# Editing a nanobody against an SCP2 domain-containing protein

The surface covered by the nanobody, on an SCP2 domain-containing protein from Actinomycetota, combined hydrophobic helical side chains, an accessible stretch of backbone running from a strand into a loop, and several charged residues.

Target sequence: MVKKIKYLSDEWIEKLNSVAQSHKGLSEATNDIELVIEYRVIGETIIAWQIKINKGDIDISFRGDSEPDVWFETNLSTAVSLFEGKINPLTAIIEGTMDIGGDPRKLLEKSIVFEQLDNLFETIRPVTGINVR

Starting nanobody sequence: QVQLVESGGGLVRTGGSLRLSCAASGSSSSFFLFKWYRQAPGLQREWIATILTPRIIAYASSVEGRFTGSRENEETVYLYLNNLEPEDTAVYYCEVYDSKERRRYWGQGTQVTVSS

Backbone model:
Amino acid sequence: MVKKIKYLSDEWIEKLNSVAQSHKGLSEATNDIELVIEYRVIGETIIAWQIKINKGDIDISFRGDSEPDVWFETNLSTAVSLFEGKINPLTAIIEGTMDIGGDPRKLLEKSIVFEQLDNLFETIRPVTGINVR
Amino acid sequence: QVQLVESGGGLVRTGGSLRLSCAASGSSSSFFLFKWYRQAPGLQREWIATILTPRIIAYASSVEGRFTGSRENEETVYLYLNNLEPEDTAVYYCEVYDSKERRRYWGQGTQVTVSS
């Protein structure tokens, strides 16, 4: 039985960051991009975490002092569905279950970046636990 | 503060076409996300299209293939209504979302009437 890492935990963020730093496809897709993407998961508390892209170098952490260029805000249920690939981010925006802010054009017109981010999440999905305690 | 001007509605026969327009004015540094809705008498408001960027446009299945959205610039979008049918009769509304201020605004609507 493989132990799973709790989604959005400190350990989960550290694991995602480790996988991201060795992810060649994402590095290549972002080679000419400087961008701070923020994800906000709203519940009784707010969990905010960031993907910082510096010309192919990727750093993933909980929100610190960096202001995002673009941000996405959802509740936990929507965040899980997006992470599992069960819904498309555009569909979530259309249905009103995900808000966007900042300058979405900096990311939304970068289809290859979206593809590589999805691939990154797919890589960590097998070791991620949604309902673990 | 964002102000919306909708136009282009009118009376057309079945099979006809119209172009609706929605122009938002306000801070030019904001990114605007536009949605089109319609409301027929006695029915709930129905989402029909979202115009996110010039290249990313989504449609409700009820209008896909007949309606076409386009984005002229950061502040102006169109909705081309083609092959209109009597069931397309409704007040058409534009919603704009100002992503910088995180606020939504609605137009007052433009009437489209499709006669047999």

On the target, Leu90, Ile93 and Ile94 formed a helical patch. The strand bearing Asp99, Ile100 and Gly101 led through Gly102 to the helical Pro104 and Arg105, and on to Leu108 in a loop. Other strands contributed Arg40, Trp71 and Glu73.

Numbering is sequential along each chain and follows no antibody scheme. Each step applied one or more edits to the best design so far, called the working design. All structures and changes in binding were predicted by computation, and none was confirmed by measurement.

## F31Y

The binder's Phe31, in CDR1, lay against target Pro104 and Arg105 and was replaced by tyrosine. The predicted binding call for F31Y was essentially no change, and the starting design was retained. Tyr31 kept both contacts, suggesting that the ring could accommodate a hydroxyl. Elsewhere, binder Thr53 gained contacts while Leu52, Ser99 and Arg102 lost some.

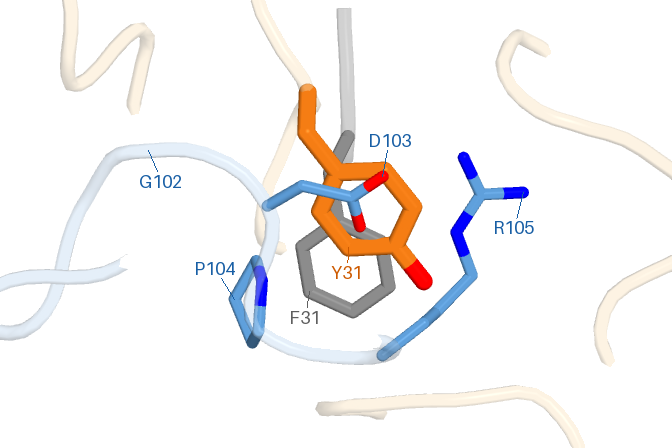
F31Y beside target Pro104 and Arg105, with the old side chain gray, the new one orange and target residues blue. These views use one predicted model apiece and draw its polar contacts as dashes; only those that persist from model to model count as bonds in the text.

## F31R/I56Y/R104Y

This step altered binder Phe31, on target Pro104 and Arg105; Ile56 in CDR2, on target Leu90 and Leu108; and Arg104 in CDR3, salt-bridged to target Asp99. The computed verdict was that binding worsened greatly, and the edits were dropped. The variant could not be placed reliably on the target. Losing a ring or a salt bridge may have mattered, but the effects could not be separated.

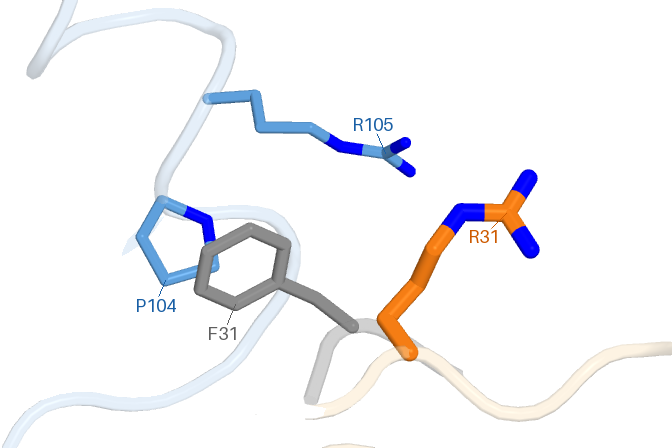
F31R near target Pro104 and Arg105, with the variant laid onto the earlier design's pose.

## A58G

Binder Ala58, in CDR2, rested its methyl group on target Ile94. Under A58G, the modelled interface became stronger, and the edit entered the working design. Gly58 only grazed Ile94, but binder Thr50 took over from Lys35 in hydrogen bonding to that residue's backbone. Binder Leu52 reached target Ile93, and Ser99 added a main-chain hydrogen bond with target Gly102. Removing the methyl probably let the binder settle closer to the helix.

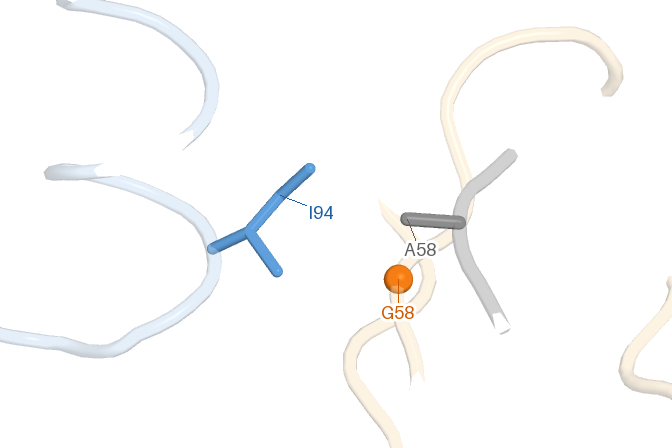
A58G beside target Ile94.

## L33P

Proline replaced binder Leu33, a CDR1 residue in marginal contact with target Ile93 and Ile100. The predicted call was a loss of binding, so leucine stayed. Pro33 pressed against Ile100, but the binder shifted, losing the hydrogen bond from its Tyr97 to the Ile100 backbone and the main-chain bond between its Ser99 and target Gly102. Proline's constrained backbone may have disturbed the alignment those bonds needed.

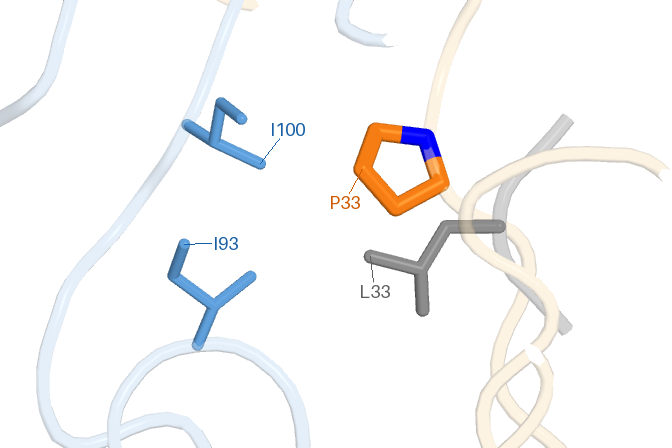
L33P with target Ile93 and Ile100.

## F31D

Binder Phe31, which now touched target Leu108 as well as Pro104 and Arg105, became aspartate. By the computed verdict, binding worsened sharply, and the edit was discarded. No dependable bound arrangement emerged. Although aspartate might have paired with Arg105, a small charged group was probably a poor substitute for a ring covering nonpolar surface.

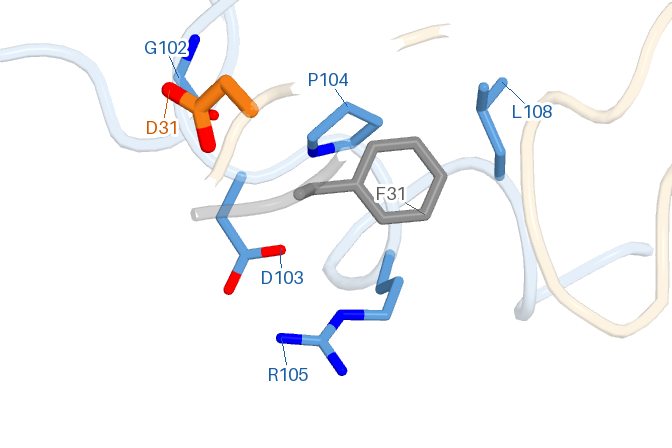
F31D with target Pro104, Arg105 and Leu108.

## F31A/L52F/I56E

Binder Phe31, on the same target patch, was edited together with two CDR2 residues. Leu52 lay against target Ile93, Ile94 and Leu108, while Ile56 brushed target Leu90, Ile94, Leu108 and Glu109. Under F31A/L52F/I56E, the interface was predicted to become much weaker, and the working design stood. The variant had no trustworthy placement. Lost packing at 31, crowding at 52 and an acid near Glu109 were all plausible causes.

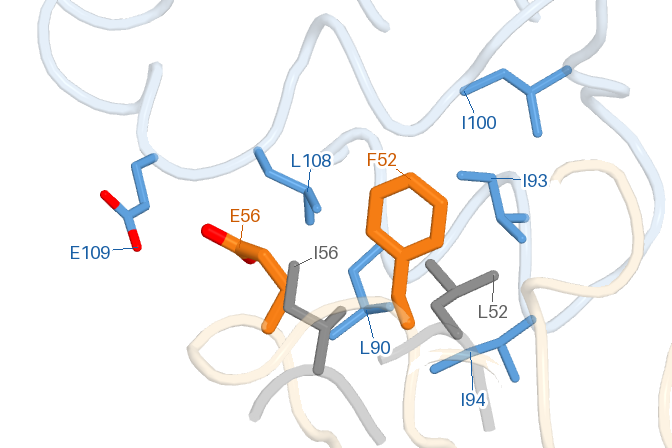
L52F and I56E among target Leu90, Ile93, Ile94, Leu108 and Glu109.

## S99G

Binder Ser99, in CDR3, touched target Pro104 and hydrogen bonded to the Gly102 backbone through both its main chain and its hydroxyl. The predicted binding call for S99G was a loss, and serine was kept. Gly99 made neither bond and only skimmed target Trp71 and Gly102. Beyond removing the hydroxyl, glycine may have loosened the loop enough to release the main-chain pairing.

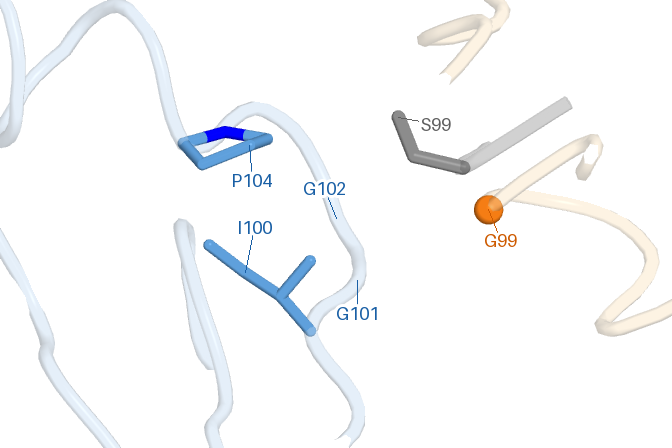
S99G beside target Ile100, Gly101, Gly102 and Pro104.

## I56Y

Binder Ile56, still only brushing target Leu90, Ile94, Leu108 and Glu109, was changed to tyrosine on its own. The computed verdict was improved binding, and the edit was carried forward with A58G. Tyr56 packed against Leu90, although binder Trp47 lost its packing on target Ile94, as did Ser99 on target Pro104. The longer ring probably spanned a gap that isoleucine left open. Its earlier appearance alongside F31R and R104Y had therefore been a poor guide to its value here.

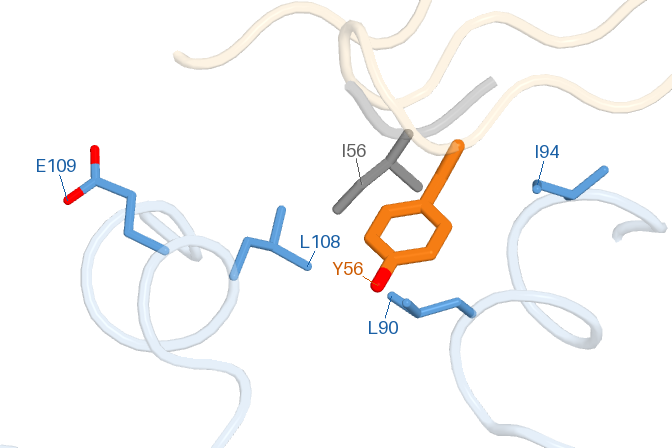
I56Y with target Leu90, Ile94, Leu108 and Glu109.

## G58S

Serine was introduced at binder Gly58, which scarcely met target Ile94. Under G58S, the modelled interface became far weaker, and glycine remained. The binding geometry was too uncertain to assign contacts. Given the earlier preference for glycine over alanine, even a small side chain seemed to obstruct the approach to the helix.

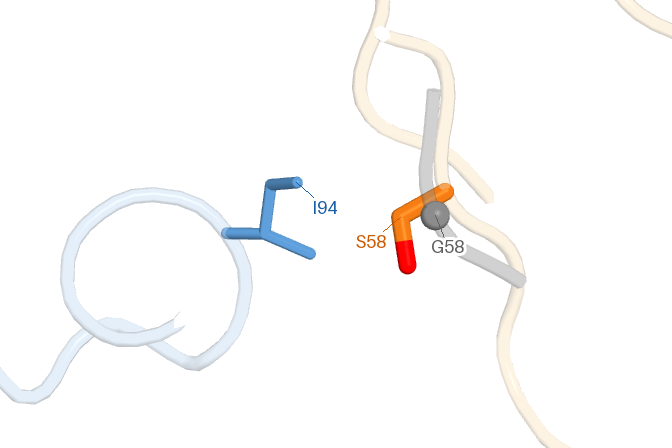
G58S beside target Ile94.

## T50N

Binder Thr50, in CDR2, both packed against target Ile94 and hydrogen bonded to its backbone. The predicted call for T50N was a large loss of binding, and the edit was rejected. Asn50 still touched Ile94 but bonded to the backbone of target Ile93 instead, and the binder moved. Its Lys35 gained a salt bridge to target Asp99, while its Phe31, Leu52 and Tyr97 each lost an interaction. The longer amide may have pulled the interface out of register.

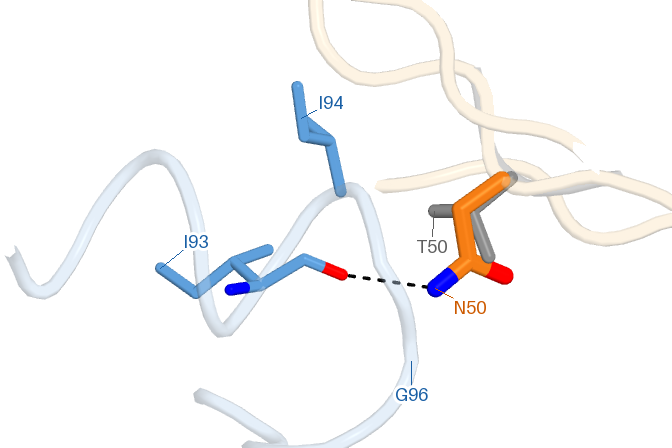
T50N with target Ile93, Ile94 and Gly96, with the old binder laid onto the new pose.

## G58F

Binder Gly58, with its faint contact to target Ile94, was next replaced by phenylalanine. The computed verdict was much worse binding, leaving the working design unchanged. No reliable complex was obtained. With alanine, serine and phenylalanine each faring worse than glycine, lack of space was a likelier explanation than polarity.

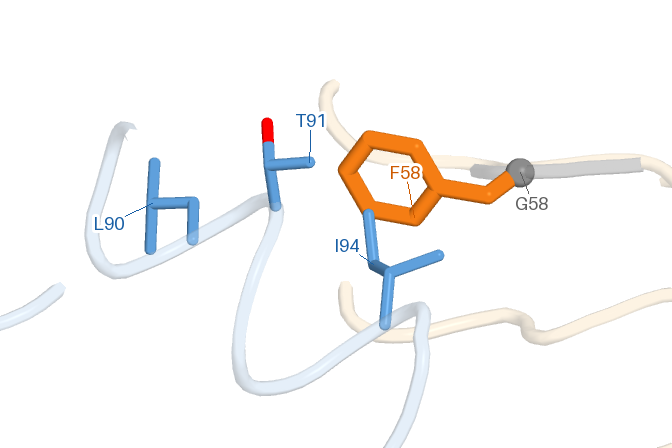
G58F near target Leu90, Thr91 and Ile94, with the variant laid onto the earlier design's pose.

## F31Y/K35R/S99T

Before this step, binder Phe31 covered target Pro104, Arg105 and Leu108, and Lys35 in CDR1 had no stable partner. Binder Ser99 touched target Gly101 and bonded to Gly102. Under F31Y/K35R/S99T, the interface was predicted to become stronger, and all three edits were adopted.

Arg35 hydrogen bonded to the backbone of target Ile93, and Thr99 kept the Gly102 bonds while packing against Pro104. Tyr31 held Pro104 and Arg105 but not Leu108, and binder Tyr97 lost its packing on target Ile100. Arginine's reach and threonine's extra methyl may both have helped, but neither was tested alone.

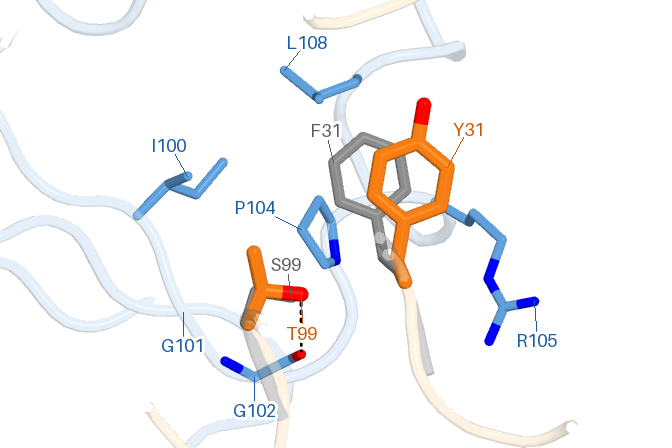
S99T and F31Y with target Gly101, Gly102, Pro104, Arg105 and Leu108.

## T99V

Binder Thr99, bonded to target Gly102 and resting on Pro104, became valine, exchanging a hydroxyl for a methyl. The predicted binding call was a loss, so threonine was retained. Val99 packed against target Ile100, Gly101 and Pro104, but its hydrogen bonds to Gly102 vanished, as did that from binder Tyr97 to Ile100. Since the two side chains are similar in shape, the hydroxyl appeared to be the important feature, in agreement with S99G.

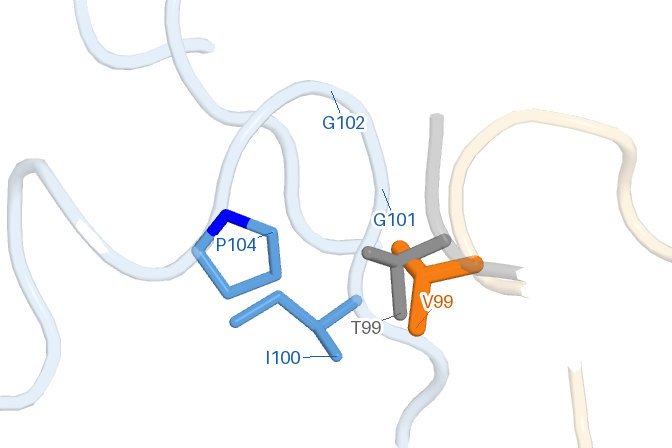
T99V beside target Ile100, Gly101, Gly102 and Pro104.

## R102E

Binder Arg102, in CDR3, lay on target Trp71 and formed salt bridges with Glu73 and Asp99, while sitting near the like charge of target Arg40. The computed verdict on R102E was worsened binding, and arginine stayed. Glu102 kept only the Trp71 contact, and binder Tyr97 lost its bond to target Ile100. Pairing with the acids apparently outweighed any repulsion from Arg40.

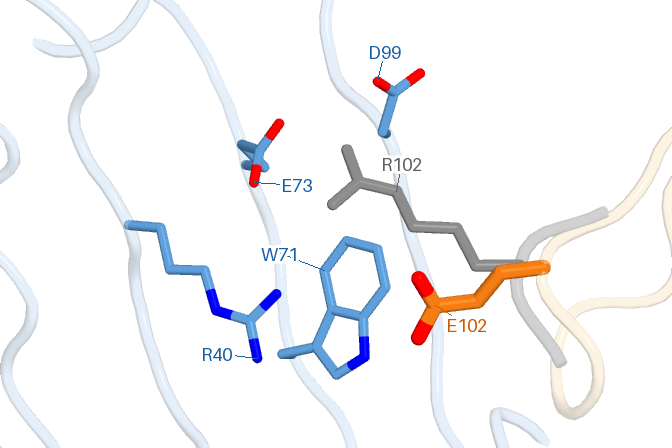
R102E among target Arg40, Trp71, Glu73 and Asp99.

## S30W/T99Y/K100L

Binder Ser30, in CDR1, lightly touched target Arg105. In CDR3, Thr99 and Lys100 both made main-chain bonds with target Gly102, and Thr99 also contributed its hydroxyl bond and its contact with Pro104. Under S30W/T99Y/K100L, the modelled interface became far weaker, and the edits were set aside. The variant could not be positioned with confidence. A bulky tyrosine may have prevented close backbone pairing, although either accompanying edit could have contributed.

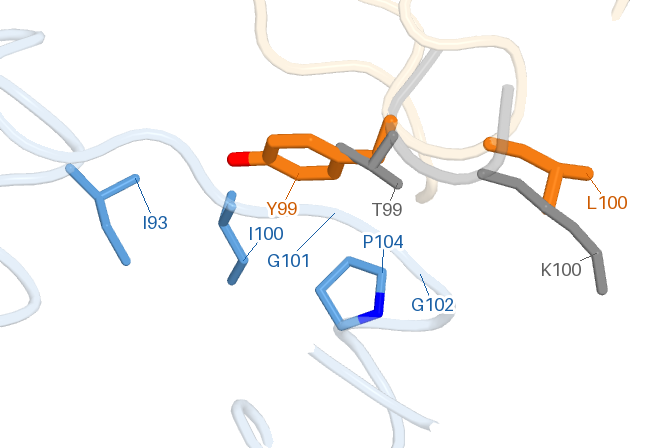
T99Y and K100L with target Ile93, Ile100, Gly101, Gly102 and Pro104.

## The design carrying F31Y/K35R/I56Y/A58G/S99T

The best design overall combined A58G, I56Y and F31Y/K35R/S99T. It was predicted to bind far better than the starting nanobody, and its interface was modelled with confidence.

Final sequence: QVQLVESGGGLVRTGGSLRLSCAASGSSSSYFLFRWYRQAPGLQREWIATILTPRYIGYASSVEGRFTGSRENEETVYLYLNNLEPEDTAVYYCEVYDTKERRRYWGQGTQVTVSS

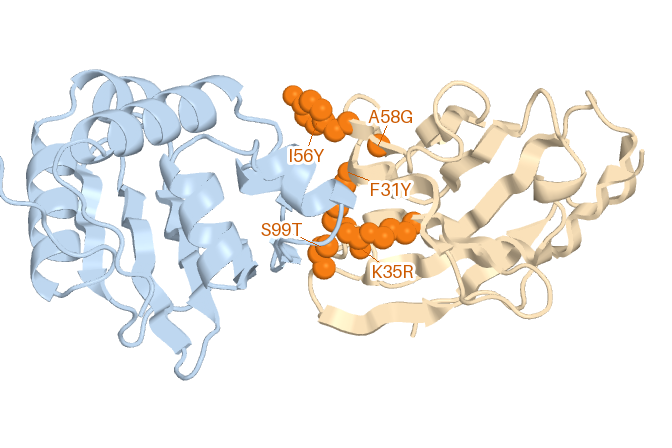
The final complex, with the target pale blue, the binder pale orange and side chains that differ from the start as orange spheres.

At the target's Leu90, Ile93 and Ile94, the predictions favored a close fit, with glycine at binder position 58, threonine at 50 and tyrosine at 56. Binder Trp47 and Leu52 added hydrophobic packing and Arg35 a hydrogen bond to the backbone, although their separate contributions were untested.

Along the target backbone from Ile100 to Gly102, the models favored hydrogen bonds from binder Tyr97, Lys100 and a small hydroxyl-bearing residue at 99. They also favored an aromatic ring at 31 over target Pro104 and Arg105, and arginine at 102 facing target Glu73 and Asp99. Salt bridges from binder Arg104 to target Asp99 and from framework Glu74 to target Arg105 were present in both the starting and final designs.

The predictions argued against adding a side chain at binder position 58, and against proline at 33, asparagine at 50, an acid at 31 or 102, or removal of the hydroxyl at 99.